# Nanobody variants against Soj

The target is the bacterial sporulation initiation inhibitor protein Soj.

Target sequence: MRKIIIANQKGGVGKSTTTLNLGAGLARQGKRVLLVDADPQGHISLSLRISTQDKPTLAELLTQETTIPEDVIQNTYIPGLDLIPSDLSLAVADLKLSTLAAKEFRLRNKLLKLTSSYDYMLVDCPPTFGNLTINAFTTGEEILLPLQLGYLSLEGVNNFLDSVSLVNREVNTVIQHKIDLLGVLVTFYDIRTKLAREIYSSVSQIFQNKLLQTKIPSNIKLNEAQSQGKAIFDYAPTSKGALAYAALTDEIIQQRNHP

Starting nanobody, numbered sequentially along the chain: DVQLVESGGGLVQPGGSLRLSCAASGFTLGMYNPGWFRQAPGKEREFIGAITRTGGFTFYAVSVKGRFTISRDNSKNTLYLQMNSLRPEDTAVYYCAAGTLFSPGAEDYDYWGQGTLVTVSS

The predicted pose of the binder on its target:
């Protein structure tokens, strides 16, 4: 099972959109995919119309000793795509994690009990560096970093990568684990603006082979699909957004072999 | 030198079939999302279809969907276009192109072939 963490310290960079639509793209390619909605805002869960009312969620999985992954996994409307959902109770669970034994490894240890077979797991991280993000970094193997191009975007990326390095040195070494950058995904790309082209050139020079070839354009259909509870492939299959996430899916599958 | 070379064009009767090939040299086509375009006399270049790096996804213009099929053979560094049920309005110069985006827009393609003429006439 390939475990990819979708993360950036900056909010609004297309994390949940990428998690949902990459997951849907992988499922369309016949992969079995588990999404984990590790953001207390529950954007993935809301976008897929998954009810958490009177049901266990990621909050219970992380905090209750007897809860196993199969208790919280729900099927989505997309064949081959399942979800561990979240809601605002995850914020309370995040606070409770600070008082629990092995607080950094709760997600990792629970997923060792997973009996269902998946080809991919995608974790939608919150934009903050706390217990939820640390749990994602002790579980996942690869980080996909969505990056909206802007004047200060590179400083935020450096701070994020420093945090990843810290978790690897201070936490992951205890369990002989490591999480590495898979790649940087440019989001909300509009090639028509001179500023975007100039910043893209700088980003490309810095990240080189870690910059994914696929770029996610600014596309209103992505927002509309989310509001309708659908993946882009079902809502607007011919849109620029759908084509971009199809190309991302194929690029991620191919990235098994390093250049 | 980076090069795309189309072949397989010619004259065909309405309702007939034709297969175009596009051989890439000087670069690995498997690292790109290639596509086909066409330009009829007196008209603007029209997107036909595209295929992703591994062939996992294809996308076709409405005018050709169901009649044309794009395929690729990365071991031969070659892109194909199978054209069936050809009509007089399919008469055009057909171009292959390669780019890093999966897109219907000609502006998103970096490399272009010289084109091959397809004529459909009774």
């Amino acid at each position: 099972m390939r475990k990819i963490i979708i993360a950036n310290q900056k909010g609004g960079v297309g994390k949940s959109t990428t998690t949902l639509n990459l997951g849907a793209g992988l499922a369309r390619q016949g992969k079995r995919v588990l999404l984990v909605d590790a953001d207390p805002q529950g954007h993935i869960s809301l976008s897929l119309r998954i009810s958490t009312q009177d049901k266990p969620t990621l909050a219970e999985l992380l905090t209750q000793e007897t809860t196993i992954p199969e208790d919280v996994i729900q099927n989505t409307y997309i064949p081959g795509l399942d979800l561990i959902p979240s809601d605002l109770s995850l914020a309370v669970a995040d606070l409770k994690l600070s008082t629990l034994a092995a607080k950094e490894f709760r997600l990792r240890n629970k997923l060792l009990k997973l009996t269902s077979s998946y080809d991919y797991m995608l974790v939608d991280c919150p934009p903050t560096f706390g217990n939820l993000t640390i749990n994602a970094f002790t579980t996942g193997e690869e980080i996909l970093l969505p990056l909206q191009l802007g004047y200060l975007s590179l400083e935020g990326v450096n701070n994020f990568l420093d945090s990843v390095s810290l978790v690897n040195r201070e936490v992951n070494t205890v369990i002989q684990h490591k999480i590495d950058l898979l790649g940087v995904l440019v989001t909300f790309y509009d090639i028509r603006t001179k500023l975007a082209r100039e910043i893209y050139s700088s980003v490309s020079q810095i990240f080189q082979n870690k910059l994914l070839q696929t770029k996610i354009p600014s596309n209103i259909k992505l927002n509309e699909a989310q509001s309708q509870g659908k993946a882009i492939f079902d809502y607007a299959p011919t849109s620029k957004g759908a084509l971009a996430y199809a190309a991302l899916t194929d690029e991620i599958i191919q990235q098994r072999n390093h250049p | 030198d980076v090069q795309l070379v189309e072949s397989g064009g010619g004259l065909v009767q309405p309702g007939g079939s034709l297969r175009l090939s596009c051989a890439a040299s000087g670069f690995t086509l498997g690292m790109y999302n290639p596509g086909w375009f066409r330009q009829a006399p007196g008209k603007e270049r029209e997107f036909i279809g595209a295929i992703t790096r591994t062939g996992g996804f294809t996308f076709y213009a409405v005018s050709v969907k169901g009649r044309f099929t794009i395929s690729r053979d990365n071991s031969k560094n070659t892109l194909y276009l199978q054209m069936n049920s050809l009509r007089p309005e399919d008469t055009a110069v057909y171009y292959c192109a390669a780019g890093t985006l999966f897109s219907p827009g000609a502006e998103d393609y970096d490399y272009w072939g010289q084109g091959t003429l397809v004529t459909v006439s009774s």

All structures and binding effects here are computed from a predicted interface, not measured.

Mutant 1. R53T/G105E changes CDR2 and CDR3 of the starting nanobody, whose placement on Soj is too uncertain to assign contacts. Computed binding goes up sharply, and this becomes the baseline. T53 grazes target Q213, while E105 lies against target K240 and forms a salt bridge with it. Charge pairing may anchor CDR3, although this comparison cannot separate the two mutations.

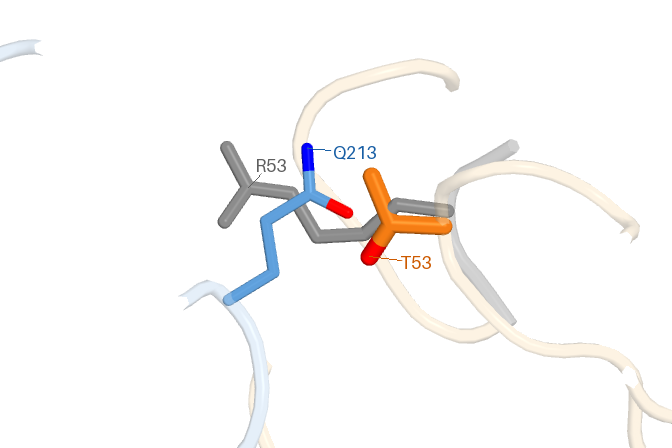
R53T near target Q213, with the old binder laid onto the new pose; the old side chain is gray, the new one orange and target residues blue. In every panel, a dashed line is a polar contact in that particular model; some don't hold up in repeat predictions, and the text doesn't count them.

Mutant 2. S103E replaces a CDR3 serine that lightly touches target K240 and L243. The calculation strongly disfavors it, and the baseline stands. No reliable binding position emerges. Despite the nearby lysine, glutamate may be too large or too charged to sit beside L243.

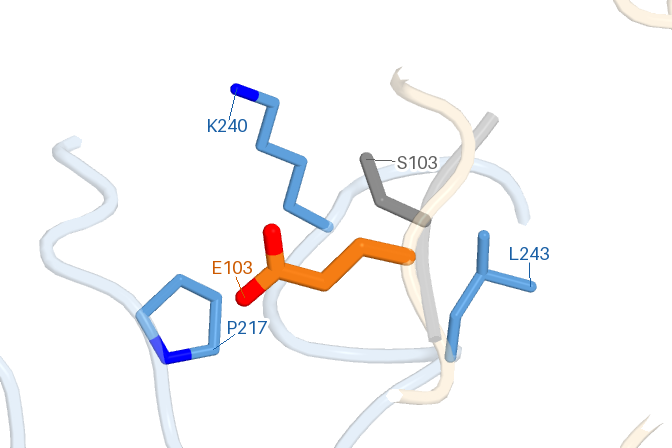
S103E with target P217, K240 and L243.

Mutant 3. P104F alters the CDR3 proline resting on target K240 and L243. The predicted loss is large, so proline stays. The nanobody has no dependable placement, perhaps because the loop needs proline's rigidity or lacks room for a phenyl ring.

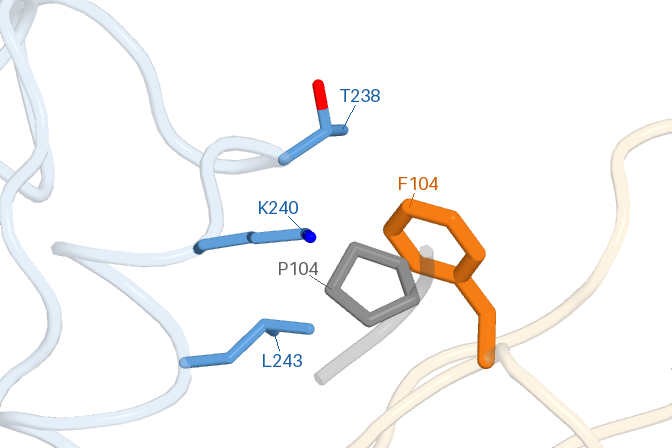
P104F with target T238, K240 and L243.

Mutant 4. F102G/D110Y changes two CDR3 residues: F102 packs against target L243 and A247, and D110 has no lasting contact. The mutant is expected to be a weaker binder and is dropped. G102 only brushes target K240 and L243, while Y110 meets target I191. Binder T52 gains target A246 and binder F57 gains G25 and Q29, but binder F59 and P104 lose target T238 and L243, respectively. Lost hydrophobic packing at 102 is a plausible cause, though Y110 may contribute.

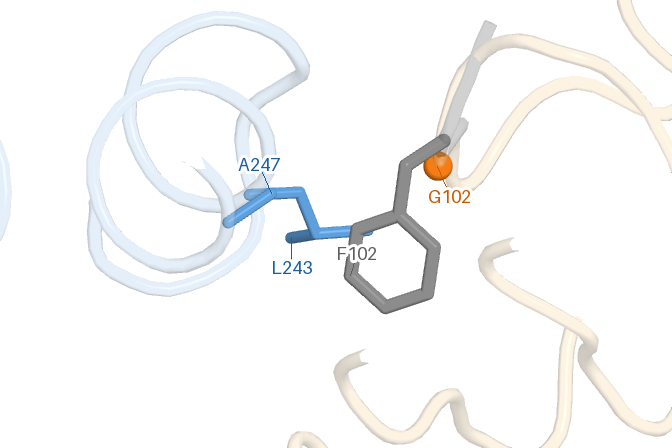
F102G with target L243 and A247.

Mutant 5. G56D/D108A replaces a CDR2 glycine that skims target D250 and a CDR3 aspartate salt-bridged to target K240. Computed binding falls steeply, and neither mutation is kept. The complex is no longer modelled with confidence. An acid at 56 could repel D250, and alanine cannot pair with K240; either might explain the result.

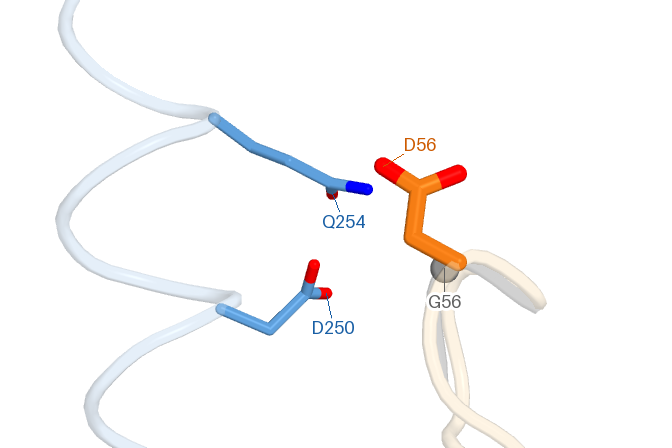
G56D with target D250 and Q254, the variant laid onto the earlier design's pose.

Mutant 6. T100I/E107G is in CDR3, where T100 makes a backbone hydrogen bond to target K215 and E107 packs and pairs with target R192. A large predicted loss leaves the baseline unchanged. No trustworthy pose remains. Removing the salt bridge may matter, as may reshaping the loop with a bulkier isoleucine and a flexible glycine.

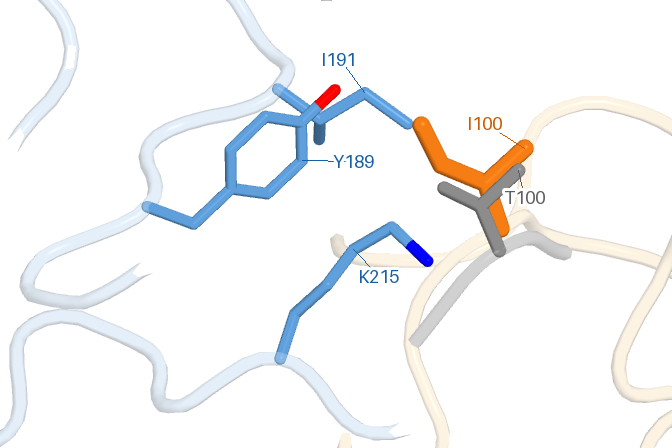
T100I with target Y189, I191 and K215.

Mutant 7. E105R reverses the charge of a CDR3 residue salt-bridged to target K240. It is heavily disfavored by the calculation and set aside. The nanobody's position becomes uncertain, probably because arginine cannot pair with the lysine and may repel it.

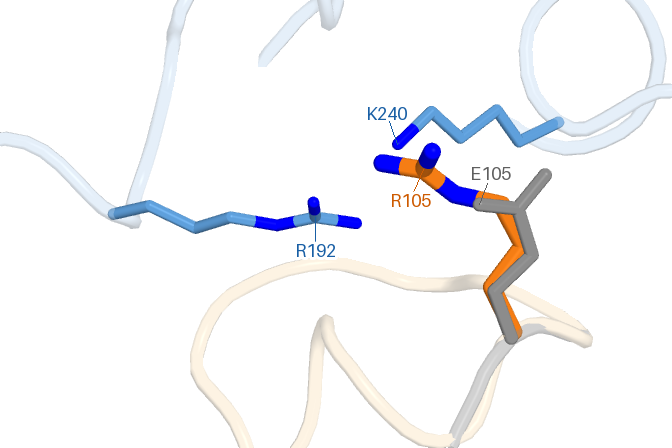
E105R with target R192 and K240, the variant laid onto the earlier design's pose.

Mutant 8. D110E lengthens a CDR3 acid that has no persistent contact with Soj. Computed binding goes up, and the mutation joins the baseline. E110 just reaches target I191, a contact too faint to explain the gain.

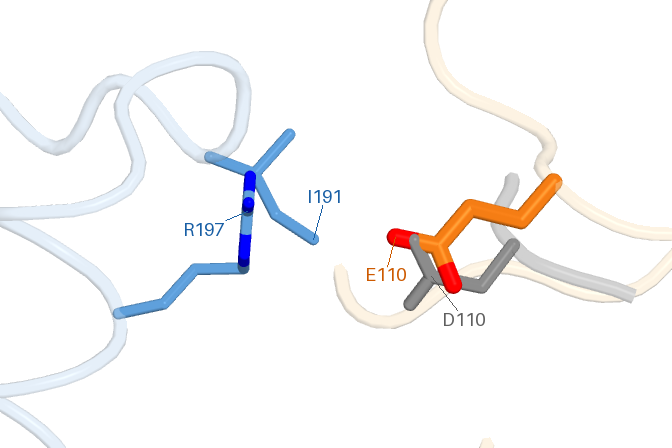
D110E with target I191 and R197.

Mutant 9. F57V/L101T shrinks CDR2 F57, which lies on target A246 and D250, and CDR3 L101, which lies on target Y189 and P217. A much weaker binder is expected, so the baseline holds. V57 retains both partners, whereas T101 keeps only Y189. The smaller side chains probably bury less nonpolar surface, but their separate effects are unknown.

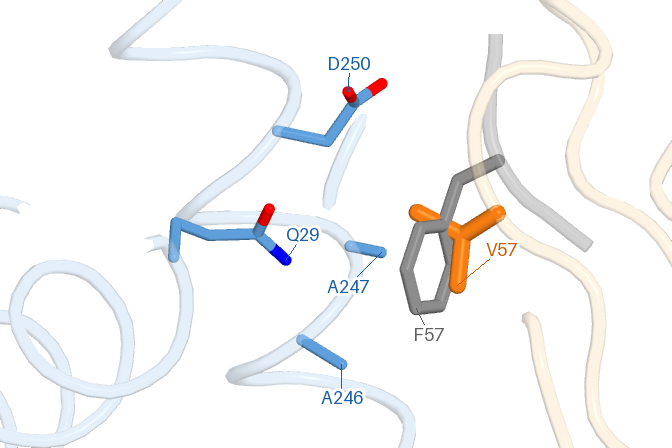
F57V with target Q29, A246, A247 and D250.

Mutant 10. E105G restores the starting glycine, removing a side chain that packs and pairs with target K240. Computed binding drops sharply, and glutamate stays. The nanobody cannot be placed reliably even with T53 present. This isolates the importance of E105 and, together with E105R, suggests that its negative charge matters.

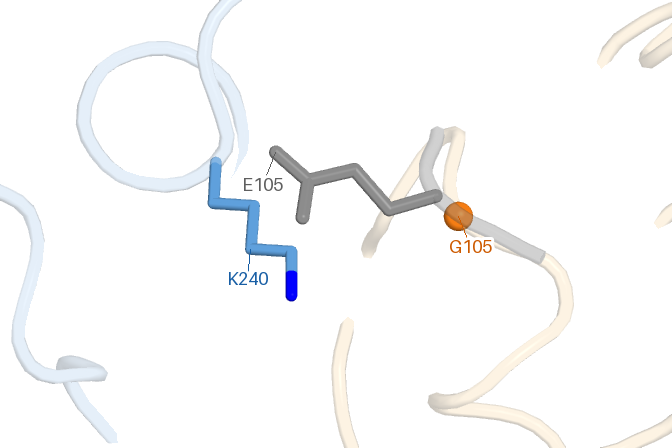
E105G with target K240.

Mutant 11. F57D/L101F replaces the CDR2 ring on target A246 and D250 and the CDR3 leucine on target Y189 and P217. The pair is strongly disfavored by the calculation and is discarded. There is no credible pose to inspect. Aspartate may be repelled by D250, and phenylalanine may fit the leucine's site poorly.

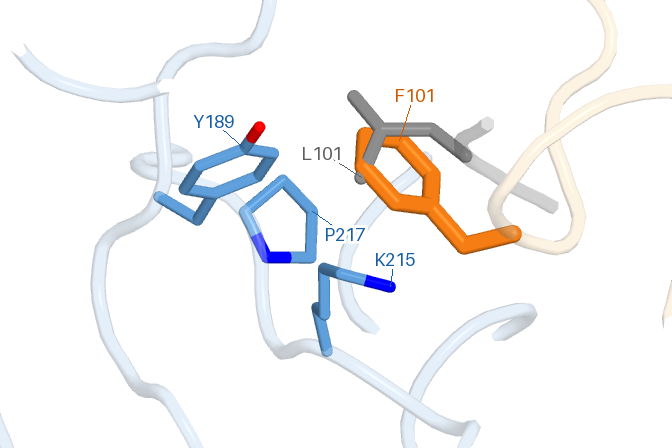
L101F with target Y189, K215 and P217.

Mutant 12. F102L swaps the CDR3 ring on target L243 and A247 for an aliphatic side chain. A predicted gain makes this the baseline. L102 keeps both helical partners as the pose shifts. Binder M31 gains a backbone hydrogen bond to target Q213, and binder T52 settles on target A246 and D250. Binder F57, L101 and P104 give up packing on target D250, P217 and L243, respectively. Leucine may preserve the hydrophobic contact while letting the other loops seat better.

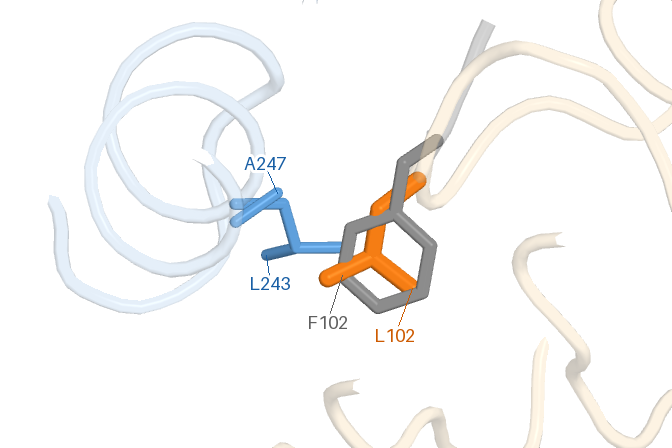
F102L with target L243 and A247.

Mutant 13. L102V shortens that same side chain on target L243 and A247. Computed binding goes down a long way, so leucine is retained. V102 still meets both residues, and binder L101 picks up target I191. Binder T52 trades target A246 for A247, while binder M31 and T53 lose backbone hydrogen bonds to target Q213 and D250, respectively. The short, beta-branched valine may pull the neighboring loops out of alignment.

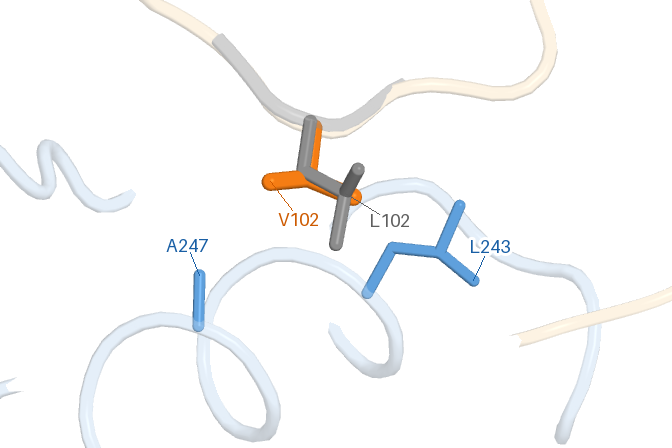
L102V with target L243 and A247.

Mutant 14. F57Y adds a hydroxyl to the CDR2 ring, now nestled among target G25, R28, Q29, A246 and T249. The result is a large predicted loss, and the baseline is kept. No convincing binding position is found. This pocket between helices may have neither room nor a hydrogen-bond partner for the hydroxyl.

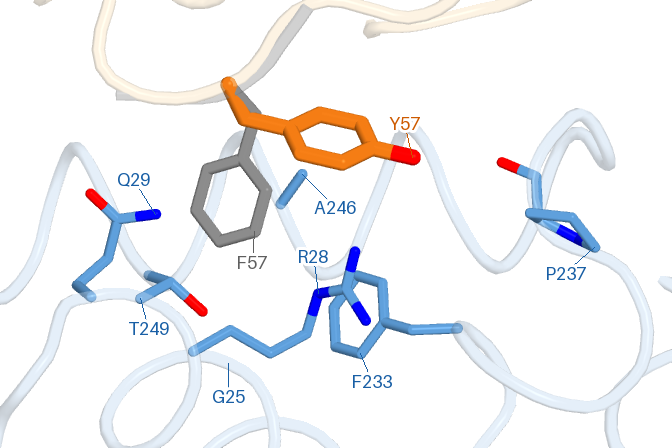
F57Y with target G25, R28, Q29, F233, P237, A246 and T249, the variant laid onto the earlier design's pose.

Mutant 15. T52S/T54S removes a methyl group from each of two CDR2 threonines. T52 rests on target A246 and D250; T54 hydrogen-bonds to D250 and packs against it and target Q254. The mutant is expected to bind far more weakly and is not carried forward. S52 only grazes D250, and S54 keeps a hydrogen bond to it but loses the backbone bond and packing. Binder G56 loses its backbone hydrogen bond to target Q29, and binder F57 leaves G25 and Q29, although binder F59 gains target T238. One or both methyls probably help seat CDR2.

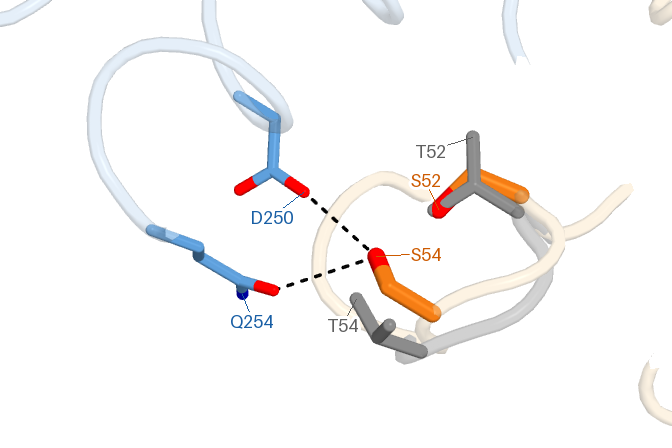
T52S/T54S with target D250 and Q254, the old binder laid onto the new pose.

Mutant 16. P34A/T53R changes a CDR1 proline with no stable target contact and a CDR2 threonine that makes a backbone hydrogen bond to target D250. The calculation favors the pair, which becomes the baseline. R53 hydrogen-bonds to target Q213 and Q254, while A34 stays off the interface. Arginine's reach may help, but an indirect effect of A34 on loop shape is also possible.

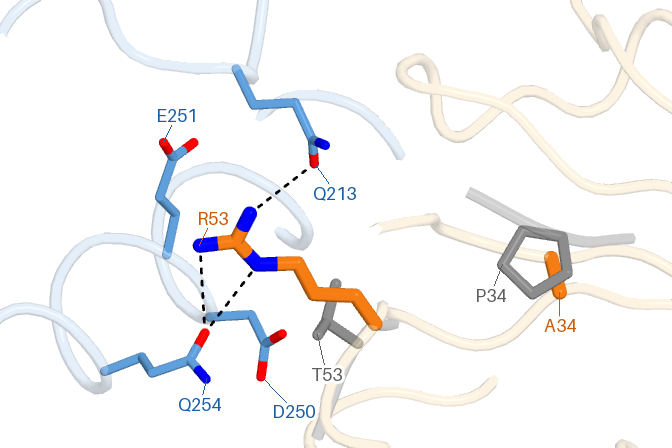
P34A/T53R with target Q213, D250, E251 and Q254.

Mutant 16 is the best design overall, with a confidently modelled interface and a large predicted gain over the start. It carries P34A/F102L/G105E/D110E, with position 53 back at its starting arginine.

Final sequence: DVQLVESGGGLVQPGGSLRLSCAASGFTLGMYNAGWFRQAPGKEREFIGAITRTGGFTFYAVSVKGRFTISRDNSKNTLYLQMNSLRPEDTAVYYCAAGTLLSPEAEDYEYWGQGTLVTVSS

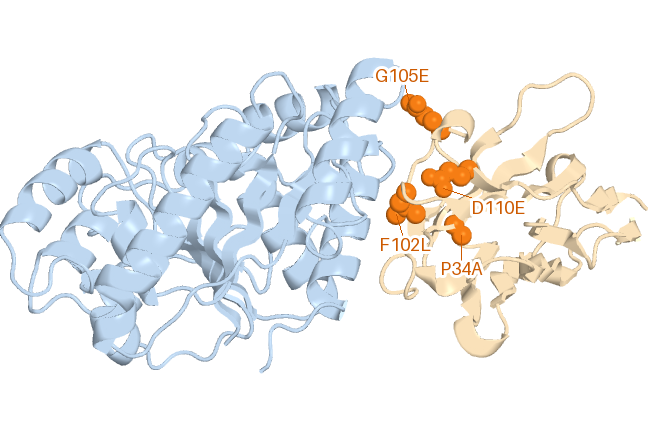
The final complex, with Soj pale blue, the nanobody pale orange and side chains that differ from the start as orange spheres.

The predictions favor a binder that follows the Soj helix from K240 to Q254, matching its charged, nonpolar and polar stretches. In CDR3, acids at 105 and 108 pair with target K240, and P104 packs against it. Binder position 102 covers target L243 and A247, with leucine preferred to phenylalanine or valine. In CDR2, F57 sits among target G25, Q29, A246 and T249, and F59 covers target P237, L243 and A246. Binder threonines 52 and 54 both pack against and hydrogen-bond to target D250, while binder R53 reaches target Q213 and Q254. Glutamate is preferred to aspartate at binder position 110, without a clear structural reason.

On the nanobody, the predictions argue against glycine or arginine at 105, glutamate at 103, phenylalanine at 104, valine at 102 and tyrosine at 57. Paired mutations add less certain cautions: avoid placing acids near target D250, trimming both CDR2 threonines at 52 and 54 to serine, or removing the CDR3 acids at 107 and 108.